# Mutating a nanobody against a DUF2294 family protein

A glutamate on one of the target's helices sits amid the starting nanobody's side chains, flanked by a hydrophobic patch and further acidic residues. The target is a DUF2294 family protein from Thermoleophilia, possibly just one domain of it. Every structure and binding outcome here comes from prediction, and nothing has been measured.

Target sequence: MQGADVPLEGPDLTEAISAAMIALYARVYDHDRTSAITYINEDVVVCILKDILTSEETRLVAEGLHGAVIDKRVAFQTETEDEFTAAIERLTQRRVVAFMSANQTSPGIASELFFLEPRDPAEPAVSALVDV

Starting nanobody: QVQLQESGGGLVQPGGSLRLSCAASGSISSFDSMGWYRQTPGNQRELVATITSTGYPLYADSLKGRFTISRENAENTVYLQMNSLKPEDTAIYYCKYARRLPTGRRESYWGQGTQVTVSS

Modelled complex:
Amino acid sequence: MQGADVPLEGPDLTEAISAAMIALYARVYDHDRTSAITYINEDVVVCILKDILTSEETRLVAEGLHGAVIDKRVAFQTETEDEFTAAIERLTQRRVVAFMSANQTSPGIASELFFLEPRDPAEPAVSALVDV
Amino acid sequence: QVQLQESGGGLVQPGGSLRLSCAASGSISSFDSMGWYRQTPGNQRELVATITSTGYPLYADSLKGRFTISRENAENTVYLQMNSLKPEDTAIYYCKYARRLPTGRRESYWGQGTQVTVSS
Repeated sequence: MQGADVPLEGPDLTEAISAAMIALYARVYDHDRTSAITYINEDVVVCILKDILTSEETRLVAEGLHGAVIDKRVAFQTETEDEFTAAIERLTQRRVVAFMSANQTSPGIASELFFLEPRDPAEPAVSALVDV
Repeated sequence: QVQLQESGGGLVQPGGSLRLSCAASGSISSFDSMGWYRQTPGNQRELVATITSTGYPLYADSLKGRFTISRENAENTVYLQMNSLKPEDTAIYYCKYARRLPTGRRESYWGQGTQVTVSS
């Protein structure tokens, strides 16, 4: 059977992606109250994370330093880009061709967007079409 | 291929200081960021500090301003000045070099690590 390891799909896949993103956020930011939900449509994966700010970041936001918090979050997301994209590639078994992050400080919400390599139009399965 | 040479680790008493260095050589064009991670037994590597090609420094929050990263552009070398060292800073410190390929894909290389031990 081709692909005996069929990739996760549907709710199982989105739940696995959410769990992976939560684990990455907890390790990177030392903050474990973050929750996540994942949406997949065709070649696009969107993970929305909530309750993302640490106590220190919440204090900085209260002092009006929104830009500094956003800049640091973007820098962390860029620094760990390969871990984020590797997790998505492993779970979807598809290549990530673009990764984008956005952050909001009030409320503390982030998005992690992954663009997957488009699937080719259906190609005949080699084993099913070979006439030898 | 990128080669990384780390130095500056060792044994130090609590409250002391160390300066780590890492020099990059090989295929080092398209530099994106360079810096330090650390690892204790049974745990994953965690970020300590990195610095980007534009000079933006990024620090793990747990450091509370005790560490400073800097870069010597002419020698492709980064330094980590570690002050007010605590026993919990004991770890193997790994240099990381990241470059960005023309495709946009980010590619990372790791040094062999240098031991830092903080104990009385």

That glutamate is the target's E79. Nanobody positions are numbered sequentially, not by an antibody scheme. Each step mutates the parent sequence, meaning the best nanobody so far.

## T to I at position 50, Y to T at 56, L to V at 58, R to W at 106

In CDR2, T50 touches the target's E79, Y56 its A75, and L58 its K72, A75, F76 and E79. In CDR3, R106 forms a salt bridge with E79. What happens when all four change?

The predicted effect is strongly negative, with no reliable pose. Losing the arginine's charge may contribute, but no mutation is isolated.

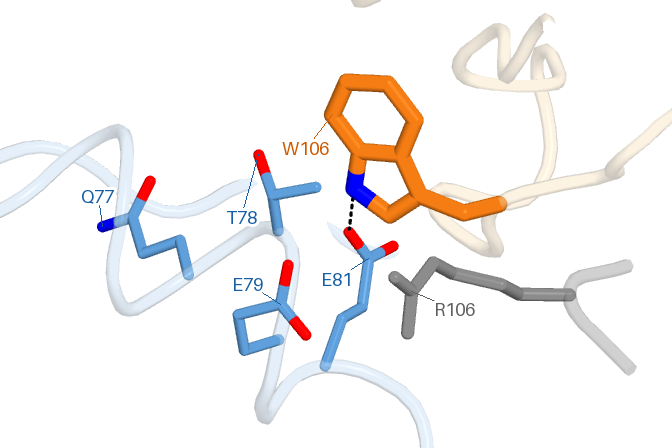
R to W at position 106 near target T78, E79 and E81, with the old side chain gray, the new one orange and target residues blue. Only one of the repeated predictions is pictured each time, with dashes for its possible hydrogen bonds; the discussion ignores those that don't recur across predictions.

## L to F at position 58

L58 lies against the target's K72, A75, F76 and E79. How does an aromatic ring fare there?

The predicted effect is negative, and the binder's placement becomes uncertain. The ring may not fit with this parent's surrounding residues.

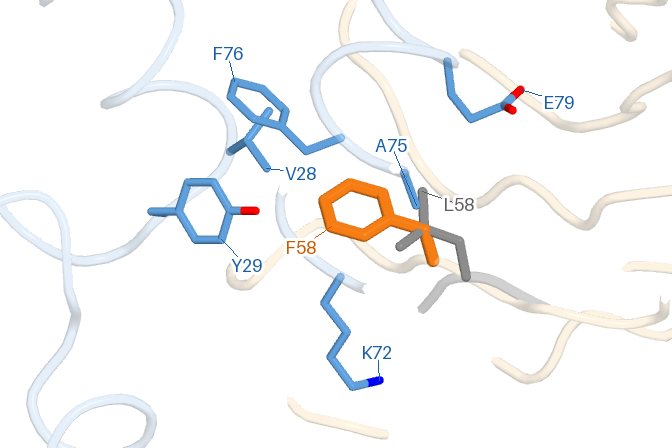
L to F at position 58 near target K72, A75, F76 and E79.

## Y to D at position 59

Y59, in CDR2, only grazes the target's K72 and F76. What does a small acid do here?

It has a negative predicted effect and leaves no trustworthy pose. With so little contact at stake, the ring may mainly support the binder's own structure.

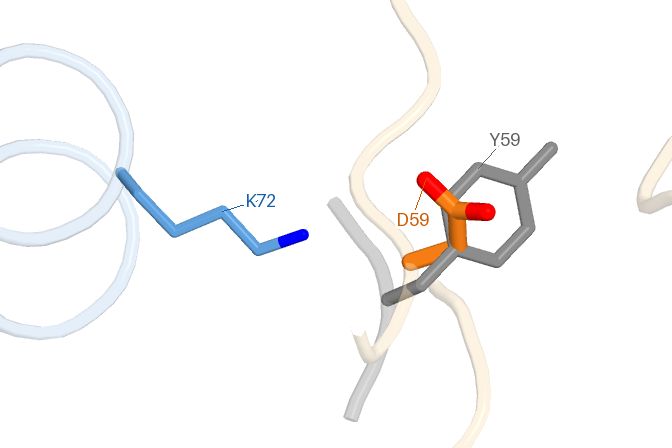
Y to D at position 59 near target K72.

## S to K at position 108

S108, in CDR3, hydrogen-bonds to the target's D82. How does lysine compare?

Despite the complementary charge, the predicted effect is negative. No dependable complex emerges; perhaps the longer side chain lacks room.

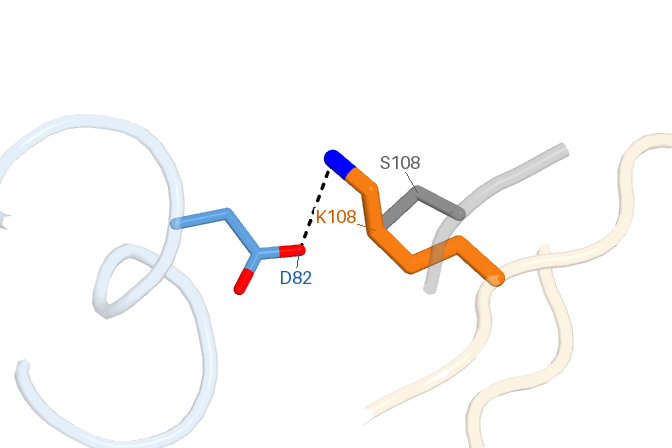
S to K at position 108 near target D82.

## T to S at position 50, Y to F at 59, G to S at 104, R to A at 106

T50 and R106 engage the target's E79, Y59 skims K72 and F76, and G104 in CDR3 brushes E81. What is their joint effect?

A large negative effect is predicted, without a settled pose. The missing salt bridge is one suspect among several.

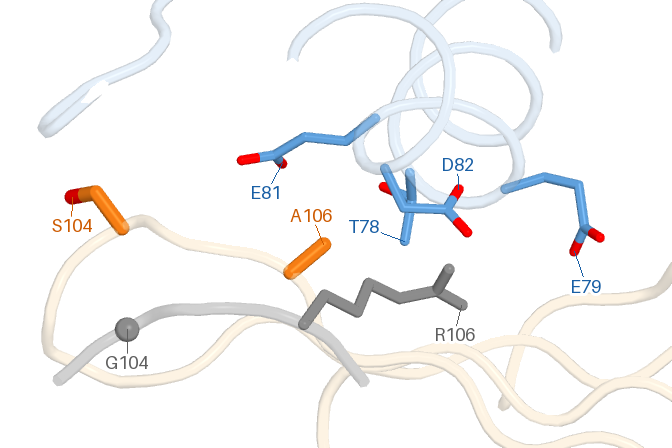
R to A at position 106 and G to S at 104 near target E79, E81 and D82.

## L to D at position 58

L58 covers the target's A75 and F76, between K72 and E79. How is a negative charge received?

The predicted effect is sharply negative, and docking is unreliable. Aspartate probably pays for burial against nonpolar residues and may repel E79.

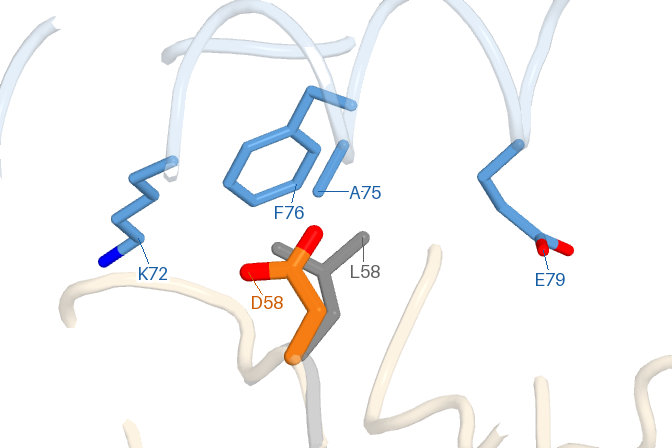
L to D at position 58, overlaid on the parent's pose, near target K72, A75, F76 and E79.

## Y to F at position 59

Y59 lightly touches the target's K72 and F76. Does its hydroxyl matter?

The predicted effect is neutral, so the parent sequence stays. F59 still grazes F76, while some contacts elsewhere lapse, including binder Q44's hydrogen bond to target R27. Compared with aspartate, this suggests that the ring matters more than the hydroxyl.

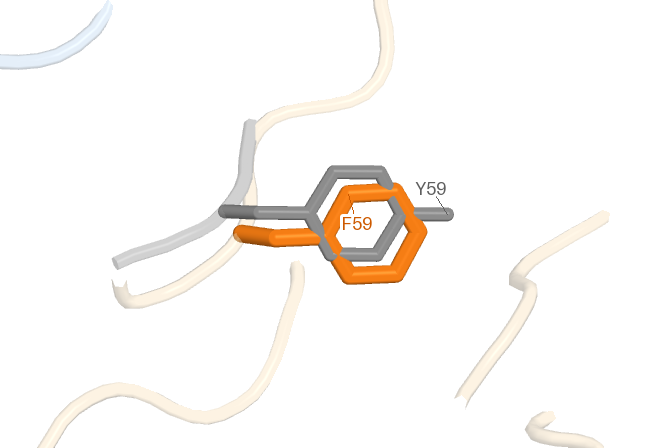
Close-up of Y to F at position 59.

## P to K at position 57

P57, in CDR2, has no lasting contact with the target. What follows from replacing it?

The predicted effect is positive, and K57 enters the parent sequence. It makes no lasting contact either. Binder Y56 gains a hydrogen bond to the backbone of target K72, while binder L47 and S108 lose their respective interactions with target F76 and D82. Removing proline may let the loop settle differently, though the contacts do not clearly explain the gain.

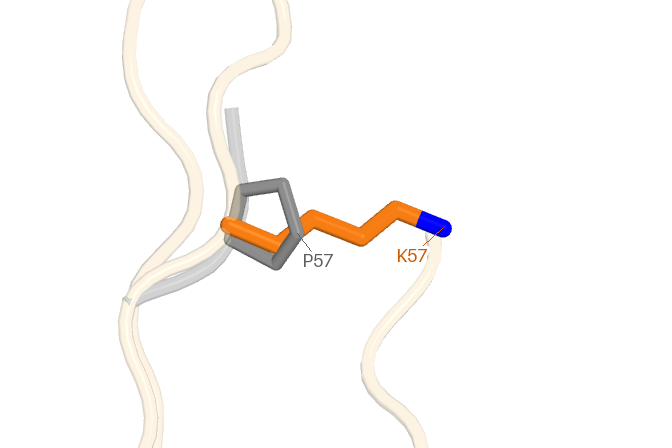
Close-up of P to K at position 57.

## L to F at position 58, with K57 present

L58 now rests on the target's K72, A75 and F76. How does the ring fare beside its new neighbor?

Again the predicted effect is negative. F58 keeps those contacts and reaches target V28, but Y56 loses its bond to the K72 backbone. Accommodating the ring may cost more than the added packing returns.

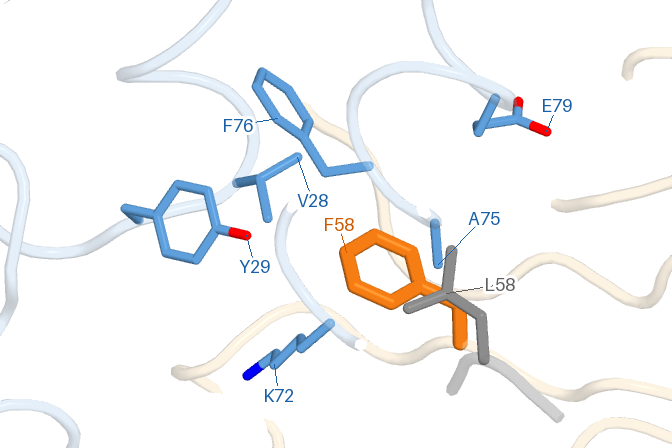
L to F at position 58 near target V28, K72, A75 and F76.

## D to N at position 32, S to D at 53, R to Q at 100, P to A at 102

D32 in CDR1 brushes the target's T78, and R100 in CDR3 pairs with its E81. S53 and P102 make no persistent contact. What does this combination do?

Its predicted effect is strongly negative, with no credible pose. Losing the E81 salt bridge is a plausible but untested cause.

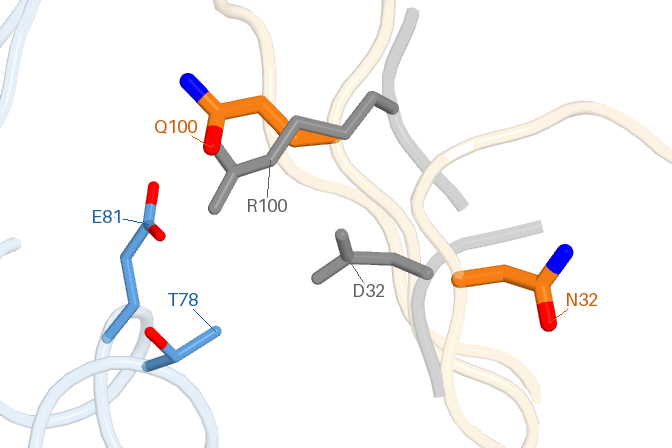
R to Q at position 100 and D to N at 32, overlaid on the parent's pose, near target T78 and E81.

## A to F at position 98

A98, in CDR3, makes no stable target contact. What does added bulk do?

The predicted effect is large and negative, and placement is uncertain. This parent's pose may leave no space for the ring.

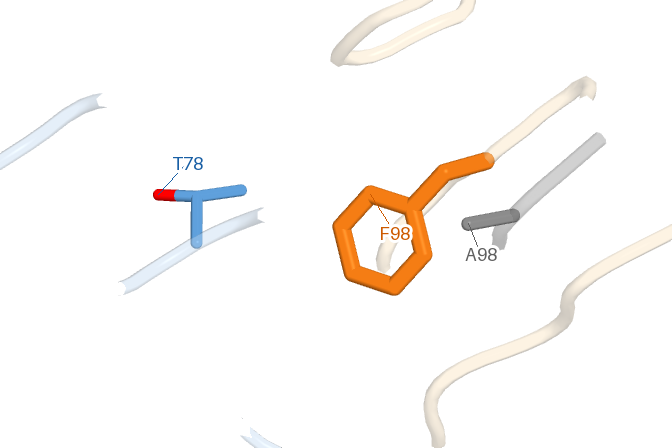
A to F at position 98 near target T78.

## R to P at position 106

R106 now bonds to the backbone of target T78, packs against T78 and E81, and pairs with E79. How does proline compare?

The prediction is a strongly negative effect, with no reliable complex. Proline removes the charge and constrains the backbone, and either could be responsible.

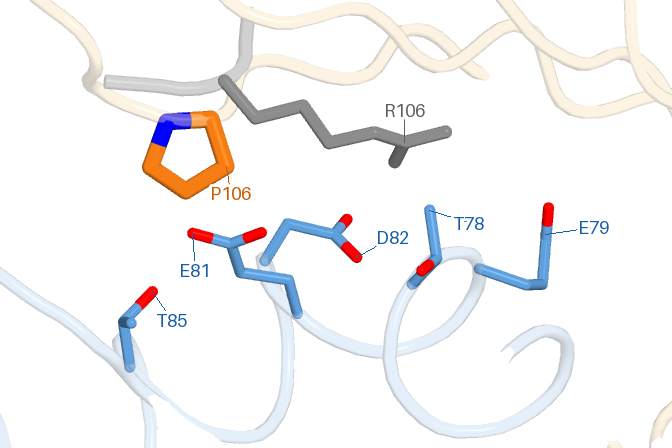
R to P at position 106 near target T78, E79 and E81.

## D to R at position 32, S to R at 33, Y to I at 56, S to G at 108

D32 grazes the target's T78, S33 hydrogen-bonds to E79, Y56 lies along D71, K72 and A75, and S108 skims D82. How do these mutations fare together?

Their predicted effect is heavily negative, and no pose is convincing. R33 might crowd E79, but the blame cannot be assigned.

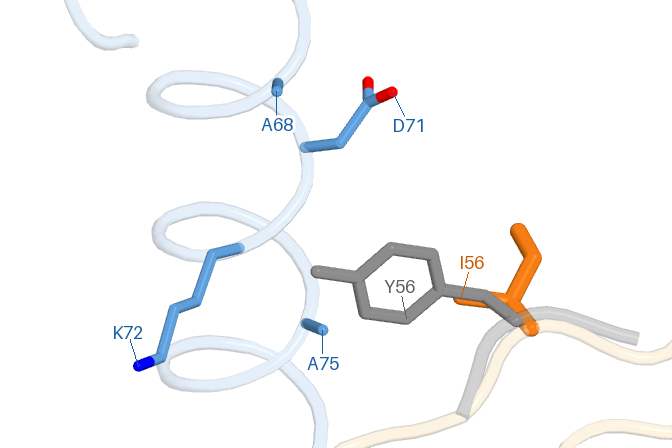
Y to I at position 56, overlaid on the parent's pose, near target D71, K72 and A75.

## D to K at position 32

D32 makes only glancing contact with the target's T78. What does reversing its charge do beside this acidic surface?

The predicted effect is strongly negative, leaving the pose in doubt. The contacts do not explain why.

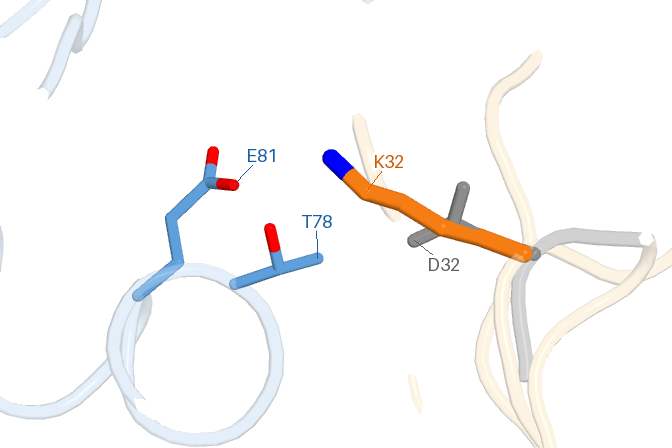
D to K at position 32, overlaid on the parent's pose, near target T78 and E81.

## T to I at position 52, T to S at 54, L to F at 58, R to K at 100

T52 and T54 in CDR2 have no sustained target contact. L58 lies on the target's K72, A75 and F76, and R100 pairs with E81. What does this set bring?

The predicted effect is positive, and all four mutations are carried forward. The pose shifts: I52 meets target A75 and T78, F58 extends to V28 and Y29, and K100 retains the E81 salt bridge. S54 stays out of contact, and R106 lets go of E79. Broader hydrophobic packing may explain the gain, though no single mutation can take credit.

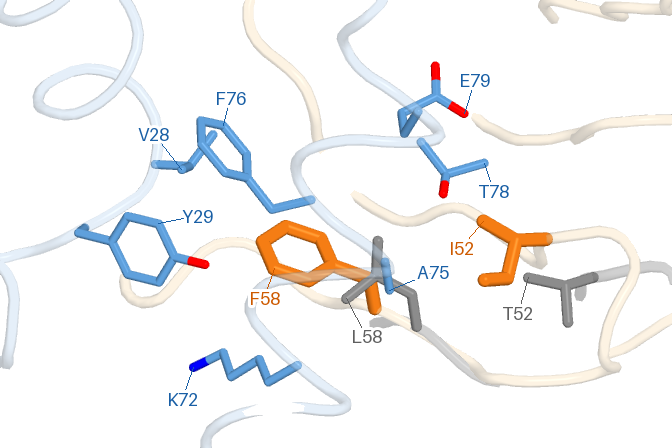
L to F at position 58 and T to I at 52 near target V28, Y29, A75, F76 and T78.

## A to F at position 98, with I52, S54, F58 and K100 present

A98 previously showed no lasting target contact. How does phenylalanine fare in this parent sequence?

This time the predicted effect is positive, and F98 is kept. The pose shifts again, and the ring packs against target E81 and D82. Binder L47 regains target F76 and T50 reaches A75, while Y56 leaves K72 and A75. The preceding mutations probably made room for the ring.

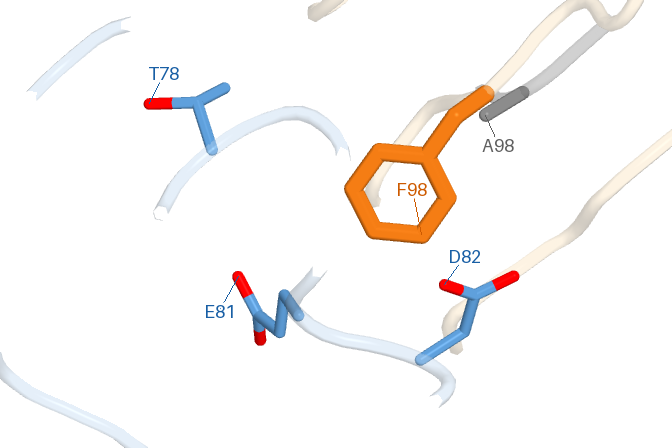
A to F at position 98 near target T78, E81 and D82.

## S to L at position 33, I to P at 52, Y to W at 56, K to R at 96

S33 hydrogen-bonds to the target's E79, I52 covers A75 and T78, Y56 bonds to D71, and K96 in CDR3 pairs with E79 and D82. What results from changing them together?

A large negative effect is predicted, with no dependable pose. Lost hydrogen bonds or a proline-distorted CDR2 could each contribute.

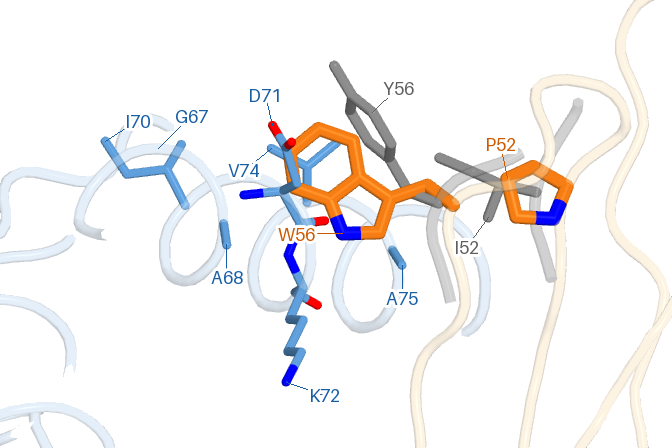
Y to W at position 56 and I to P at 52, overlaid on the parent's pose, near target D71, V74 and A75.

## What this target wants

The best design carries I52, S54, K57, F58, F98 and K100. Its modelled interface is confident, and its predicted binding is far better than the start's.

Final nanobody: QVQLQESGGGLVQPGGSLRLSCAASGSISSFDSMGWYRQTPGNQRELVATIISSGYKFYADSLKGRFTISRENAENTVYLQMNSLKPEDTAIYYCKYFRKLPTGRRESYWGQGTQVTVSS

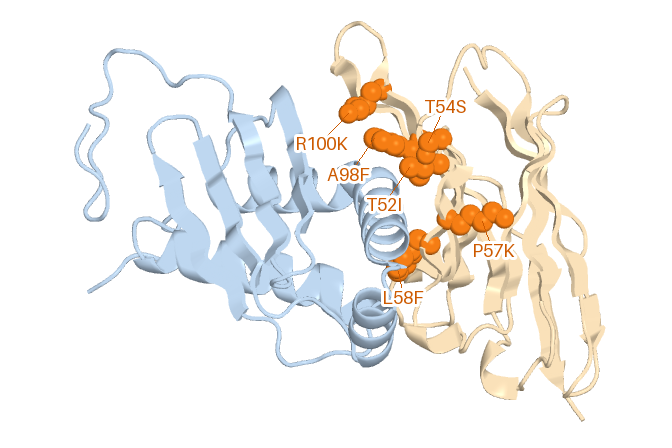
The final complex, target pale blue and binder pale orange, with side chains that differ from the start as orange spheres.

The predictions favor surrounding the target's E79 with hydrogen-bonding side chains, here S33, Y37 and T50. Positive charges meet the acidic patch: K96 pairs with target E79 and D82, K100 with E81, and R106 with E81 and E89. Binder Y56 and S108 add hydrogen bonds to target D71 and D82.

Hydrophobic L47, I52 and F58 together cover the target's V28, Y29, A75, F76 and T78, while binder D61 bonds to the backbone of that V28–D30 loop. Lysine is favored over proline at position 57, and a ring over an acid at 59. Phenylalanines at 58 and 98 depend on context, since both fare worse in earlier parents.

The predictions disfavor aspartate at 58, proline at 106, and lysine at 32 or 108, so an acidic target does not reward positive charge everywhere.